Substitutions in a minibinder against arsenate reductase

The target is arsenate reductase: MADFTIYHNPRCTKSRETLALLEEHGVKPKVIEYLKTPPTAAQLKDIVAKLGIKPQDLVRKGEEIYKEKYAGKTLTDAQWIAALVKDPILIERPIVISGKRAILGRPPESVEALLR

The starting binder is: DEDSAERFIYRLFGDDGDEEDFDRNFIRIFGDYPIYFYRRYLARGRYSRRYIVRRYRRYLRRNARRLRMTAEDIEDDVELLEAFLRVRERRRRR

Folding the sequences together gives this model.
Amino acid sequence: MADFTIYHNPRCTKSRETLALLEEHGVKPKVIEYLKTPPTAAQLKDIVAKLGIKPQDLVRKGEEIYKEKYAGKTLTDAQWIAALVKDPILIERPIVISGKRAILGRPPESVEALLR
Amino acid sequence: DEDSAERFIYRLFGDDGDEEDFDRNFIRIFGDYPIYFYRRYLARGRYSRRYIVRRYRRYLRRNARRLRMTAEDIEDDVELLEAFLRVRERRRRR
């Protein structure tokens, strides 16, 4: 049985729903509150690789800090990783990791794919 | 989406919670920032679910900056309120 990790924001509805879904299926994930313990650049590179997306696709564009610092700019993948490290509020959540796979819990049911 | 929200609500209340559990647990589920909304629209049982949802969305939009909510955050919270109201309505019929 694979170990699970969730990058979690307890004030985020989808993050809470996803954690509850995992627990309903008997999974006790390692919970990382990424706003308190921000991921490193290496961790974010690993996350986006497992998600199969570009770093820019992990960015929450509705955040005020995005509009203030990043909107209208063309950044490289490395620069986006640096931005997410510097401003972790920008990180889309929740992120569920199981071994070599990761899924965003949006919608929360998507993470059921990791349970099989 | 709404199936996950209902499961979340049920995990907090269990199957057999009474009316007092729903009122008390509203703050647990939604935090204390919508307490005046709760008292105005939810603590009295005279409004339709559709009306409550519309008022809640408007309340969140008007307070979005203060609450640090994006448009997506607002819709996620609204979906959770819809689930809460469905579970509460189901239990009141028993």

All structures and binding effects described here are computed rather than measured, and they may be mistaken.

The first variant puts R7K+F8Y+T70R into the starting binder, and predicted affinity falls sharply. In the parent's first helix, R7 forms a salt bridge with target E112 and F8 rests against target R16 and E17, while the loop residue T70 lies against target G62 and E63. The variant cannot be placed reliably on the target, so its contacts are unknown and no single substitution can be blamed.

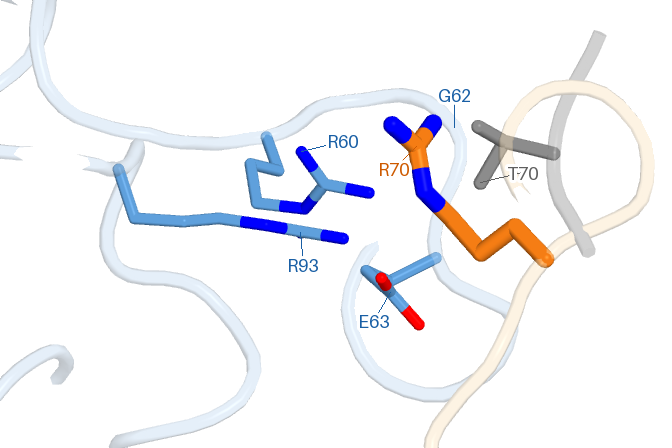
Binder T70R near target R60, G62, E63 and R93, with the old side chain in gray, the new one in orange and target residues in blue. Here and below, any dashes link polar atoms that lie close in one sampled model; only those that persist from model to model count as bonds in the text.

With S4G+I29S+D73L, predicted affinity falls steeply. The parent's S4 hydrogen bonds to target E109, I29 makes a backbone hydrogen bond to target R16, and D73, in the fifth helix, forms salt bridges with target R60 and R93. No dependable binding mode emerges for the variant. Leucine cannot pair with those arginines, a plausible cost, although the other substitutions may contribute.

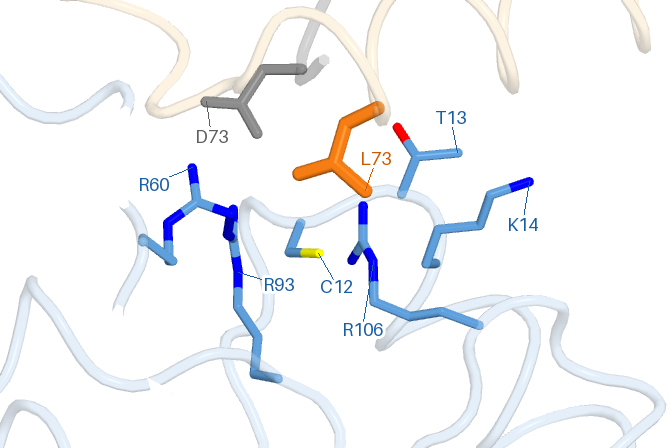
Binder D73L, with the variant laid onto the parent's pose, near target K14, R60, R93 and R106.

R11K+I29A+E79H leaves predicted affinity about level, and the parent is retained. Binder K11 still touches target E24 but lacks the arginine's salt bridge to target E23, and H79 gives up the bridge to target K14. A29 keeps the backbone hydrogen bond to target R16. Unless the effects cancel, neither these bridges nor the isoleucine side chain seems to add much.

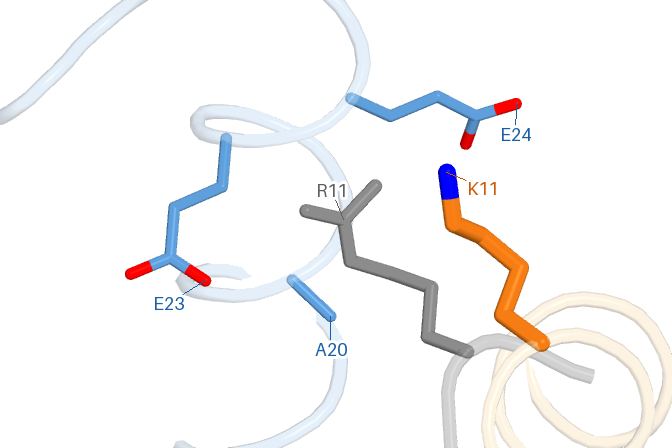
Binder R11K beside target A20, E23 and E24.

T70S+E72D+E79K brings a large fall in predicted affinity. In the parent, T70 meets target G62 and E63, E72 pairs with target R106, and E79 pairs with target K14. A shorter acid might not reach the arginine, and a lysine might repel target K14, but the modelled complex is too uncertain to confirm either idea.

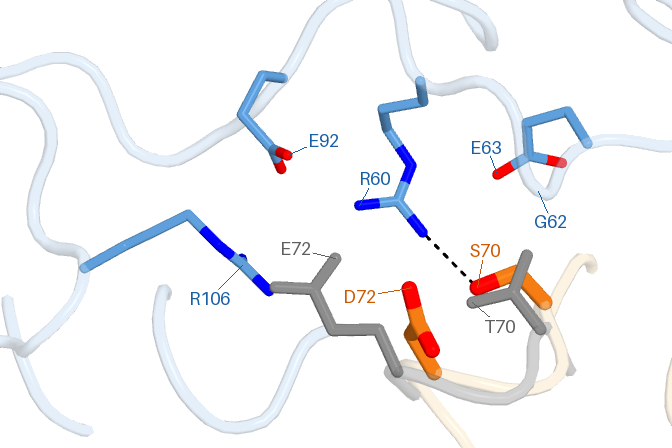
Binder T70S and E72D near target R60, G62, E63, E92 and R106.

With I29F+L67W+L80M, predicted affinity rises, and this variant becomes the parent. F29, in the second helix, retains the backbone hydrogen bond and adds packing against target R16 and E17. W67 reaches target R11, where leucine had no stable contact, and M80 touches target E17 as well as T13. The binder also shifts: F8 trades target R16 for L21, L12 meets target A20, and binder R11 pairs with target E112, while S4 loses its hydrogen bond to target E109 and T70 leaves target G62. Broader packing over the carbon stems of charged side chains may explain the gain, but the credit cannot be divided among the substitutions.

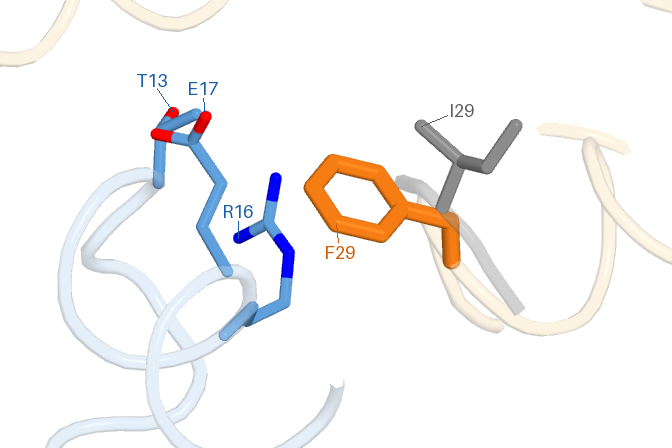
Binder I29F beside target T13, R16 and E17, with the old binder laid onto the new pose.

F8L+L12F+F30P makes predicted affinity fall far below that of the new parent. There, F8 sits against target E17 and L21, L12 sits against target A20 and E24, and F30 only grazes target R16. The variant has no trustworthy placement. Exchanging the ring and the leucine could spoil the fit of the first helix, or proline could distort the loop after the second.

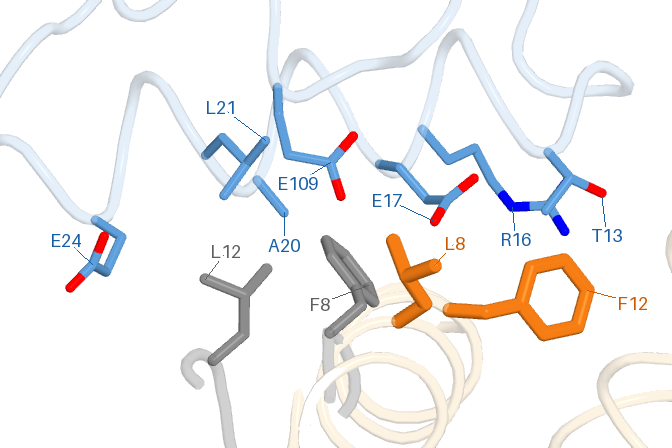
Binder F8L and L12F, with the variant laid onto the parent's pose, near target E17, A20, L21 and E24.

With R68E alone, predicted affinity falls. This binder loop position touches target I89 with either side chain, so the contacts do not explain why reversing the charge costs anything.

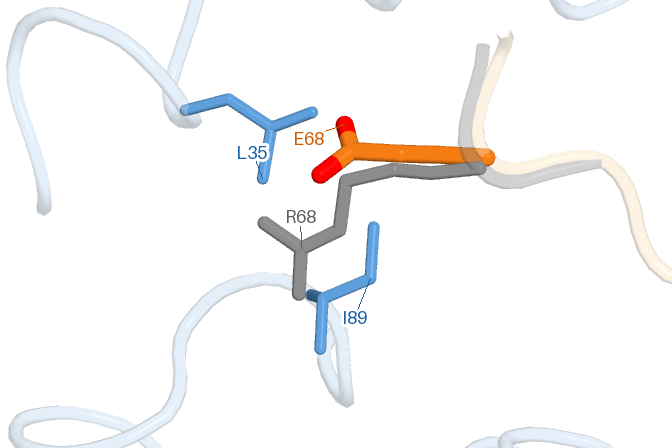
Binder R68E beside target L35 and I89.

D73E produces a steep fall in predicted affinity. The parent's aspartate bridges target R60 and R93 while lying close to the like charge of target E63. Glutamate preserves the charge and adds just one methylene group, yet the binder no longer settles into a convincing pose. This site appears to need its carboxylate at a precise distance from the helix.

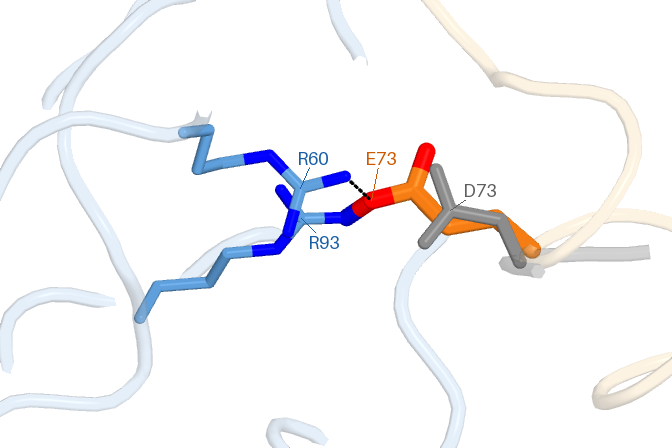
Binder D73E beside target R60 and R93.

For F29L+T70S+D76E, predicted affinity falls a long way. L29 keeps the backbone hydrogen bond but loses the ring's packing against target R16 and E17. S70 hydrogen bonds to target R60 in place of touching target E63, and the salt bridge from binder position 76 moves from target K14 to R106. Elsewhere, binder Y33 gains contact with target R11, F8 leaves target L21, and binder R11 loses a bridge to target E24. The missing ring is a likely contributor, though it is not isolated here.

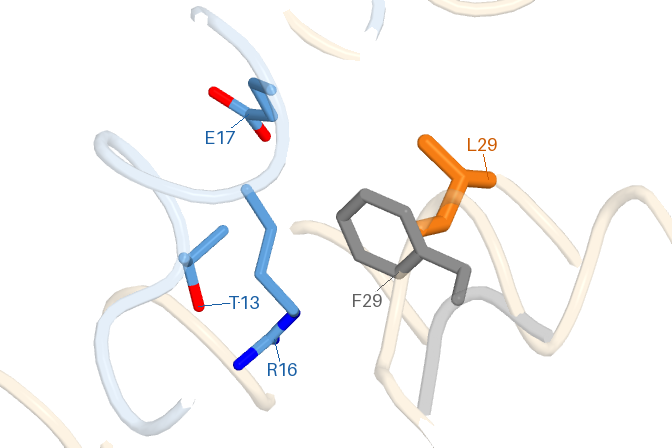
Binder F29L beside target T13, R16 and E17.

With G31P, predicted affinity rises, and the substitution is carried forward. Neither glycine nor proline makes a lasting target contact in this comparison, so the contacts offer no explanation. Proline restricts backbone motion and may help hold the loop just after F29 in a shape suited to binding.

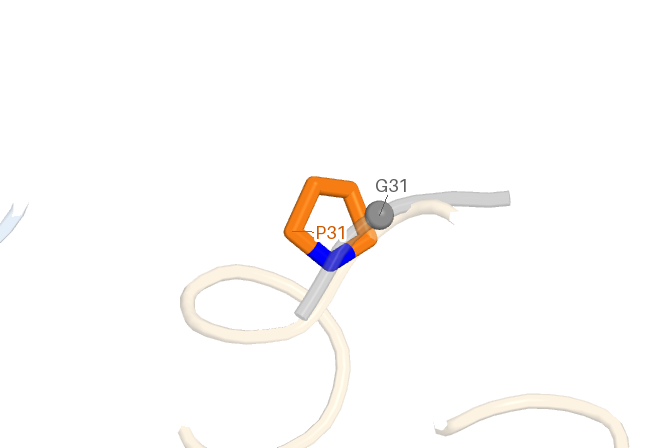
Binder G31P, with no target residue close enough to be drawn.

D1S+T70N+L81V gives a rise in predicted affinity, and all three substitutions pass into the parent. Where threonine only leaned against target E63, N70 hydrogen bonds to it, as an amide donor readily does with a carboxylate. The neighbouring M69 gains contact with target R11. Binder positions 1 and 81 have no persistent target contact before or after, so N70 is the most visible explanation, but indirect effects of the others remain possible.

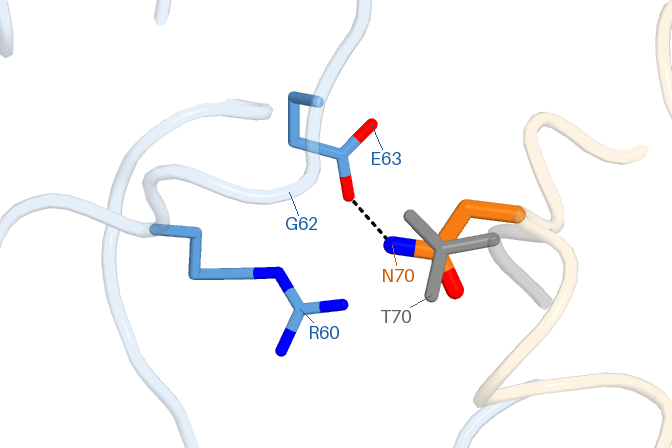
Binder T70N beside target R60, G62 and E63.

With M69E, predicted affinity falls sharply. Glutamate still lies against target R11, as methionine does, but forms no salt bridge despite the opposite charge. Binder R11 gains packing with target E24 and D32 with target R11, while P31 loses a contact with target R16 that it has in the current parent. Position 69 may be valued for its nonpolar surface, which an acid replaces poorly.

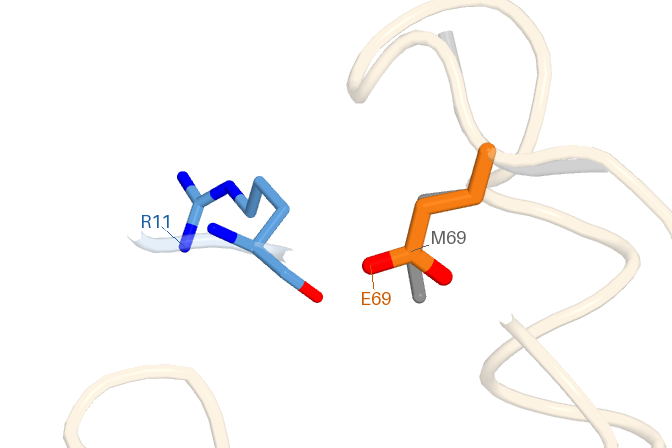
Binder M69E beside target R11.

R68F makes predicted affinity fall. The ring touches target I89 just as arginine does, so the contacts again leave the result unexplained. Since an acid and a hydrophobic ring both fare worse, arginine may offer something beyond that contact, perhaps through its charge or its effect on the binder's loop.

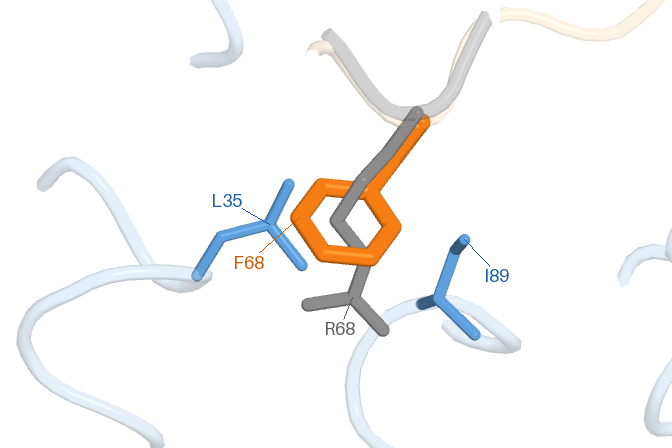
Binder R68F beside target L35 and I89.

L12I+F29V+R68K leads to a fall in predicted affinity. I12 keeps target L21 and E24 but loses A20. V29 touches only target A20, giving up the packing against target T13, R16 and E17 along with the backbone hydrogen bond. K68 stays against target I89. Binder P31 also leaves target R16, and D77 loses a hydrogen bond to target T13. The losses cluster around position 29, which suggests, without proving, that valine is too small there.

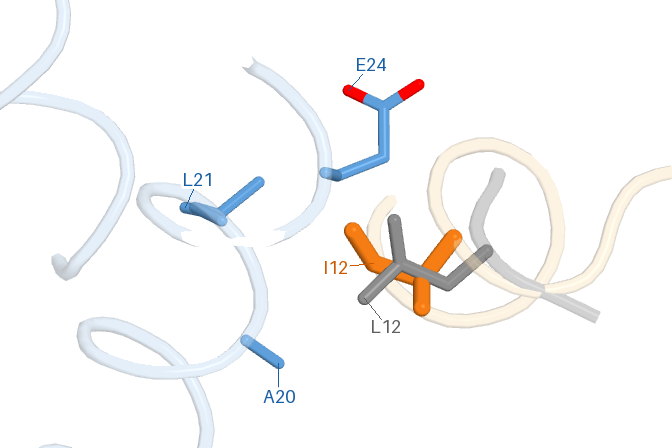
Binder L12I beside target A20, L21 and E24.

With D76E by itself, predicted affinity falls. As in the earlier combination, the longer acid on the fifth helix pairs with target R106 instead of K14, and here M69 also loses its contact with target R11. One salt bridge is apparently not a full replacement for the other in this pose.

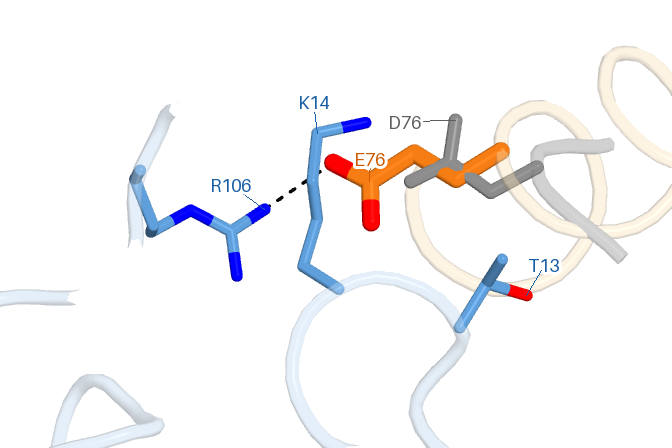
Binder D76E near target T13, K14 and R106.

For D76A, predicted affinity falls too. Alanine cannot form the salt bridge to target K14 and merely brushes target T13. Both single substitutions at this position give up the lysine, supporting the inference that this particular pairing is useful.

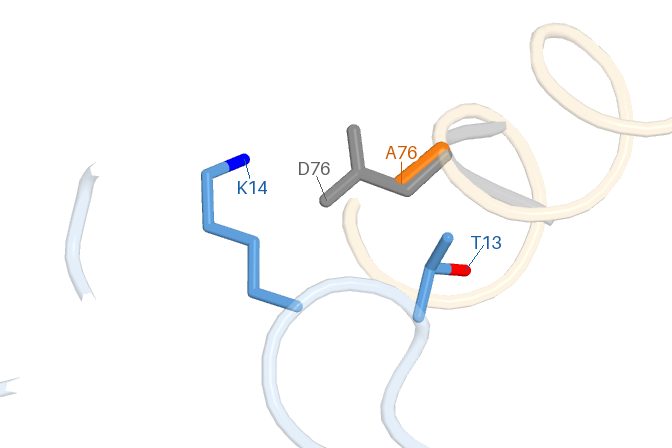
Binder D76A near target T13 and K14.

N70H+D73E+D76N causes a large fall in predicted affinity. The substitutions alter the parent's hydrogen bond donor to target E63 and its charged partners for target R60, R93 and K14, and the variant's position on the target is unresolved. D73E alone had a similar effect in an earlier parent, so little can be concluded about the other two.

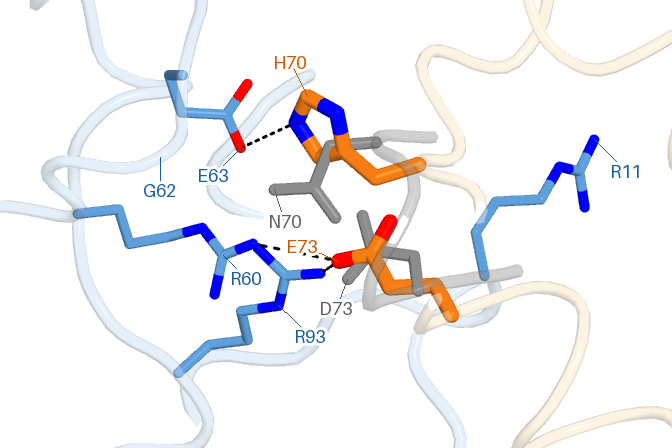
Binder D73E and N70H near target R11, R60, G62, E63 and R93.

With F29Y, predicted affinity falls steeply. Tyrosine keeps the backbone hydrogen bond to target R16, but its side chain rests against target A20 instead of T13, R16 and E17. As in the valine variant, P31 loses target R16 and D77 loses a hydrogen bond to target T13. The added hydroxyl probably cannot be accommodated where the phenylalanine ring sits, displacing the ring and disturbing nearby contacts.

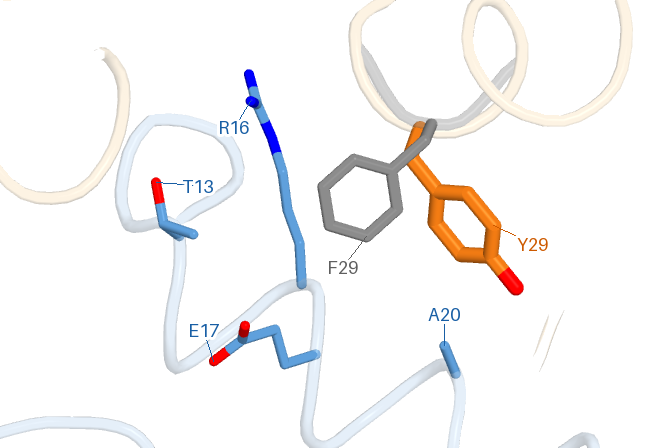
Binder F29Y beside target T13, R16, E17 and A20.

For R68W+E72I+D73N, predicted affinity falls far below the parent's. The original residues touch target I89, pair with target R106, and bridge target R60 and R93, respectively. No reliable complex is modelled for the variant. Removing two negative charges that face arginines is a reasonable explanation, although the tryptophan could also be costly.

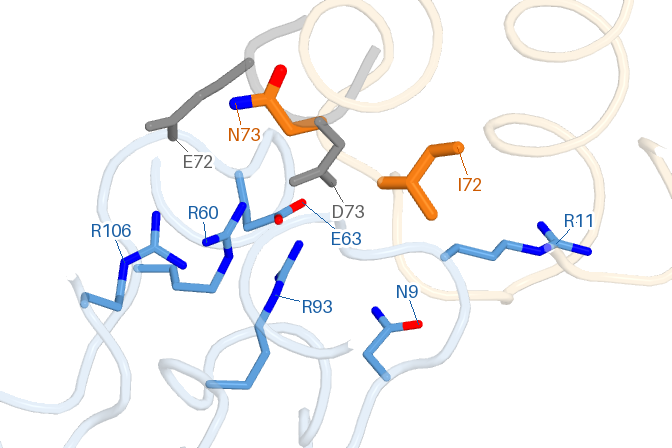
Binder D73N and E72I near target R60, E63, R93 and R106.

The best design overall carries D1S+I29F+G31P+L67W+T70N+L80M+L81V. Its interface is modelled with confidence, and its predicted affinity is far above that of the starting binder.

Its sequence is: SEDSAERFIYRLFGDDGDEEDFDRNFIRFFPDYPIYFYRRYLARGRYSRRYIVRRYRRYLRRNARRWRMNAEDIEDDVEMVEAFLRVRERRRRR

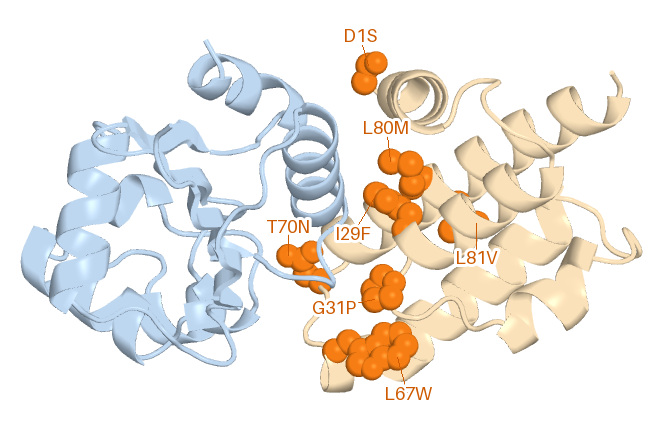
The whole final complex, with the target in pale blue, the binder in pale orange and side chains that differ from the start as orange spheres.

Against this target, the predictions favor accurately placed acids on the binder's fifth helix: D73 for target R60 and R93, D76 for target K14, E72 for target R106, and D77 for target T13 and R16. Aspartate is preferred to glutamate at 76, and strongly so at 73. They also favor phenylalanine at binder position 29, covering target T13, R16 and E17, with proline at 31. In and beside the loop before the fifth helix, the preferred pattern is W67 and M69 against target R11, arginine at 68 against target I89, and N70 donating a hydrogen bond to target E63. Nonpolar F8, L12 and M80 complete the packing along the target helix from T13 to E24, and binder R11 pairs with target E112.

Single substitutions support the choices at binder positions 29, 31, 68, 69, 73 and 76, while the rest depend on combined substitutions or modelled contacts alone. The predictions argue against lengthening or neutralizing the aspartates at 73 and 76, placing an acid at 69, replacing R68, or putting tyrosine at 29, and less directly against a smaller aliphatic residue there.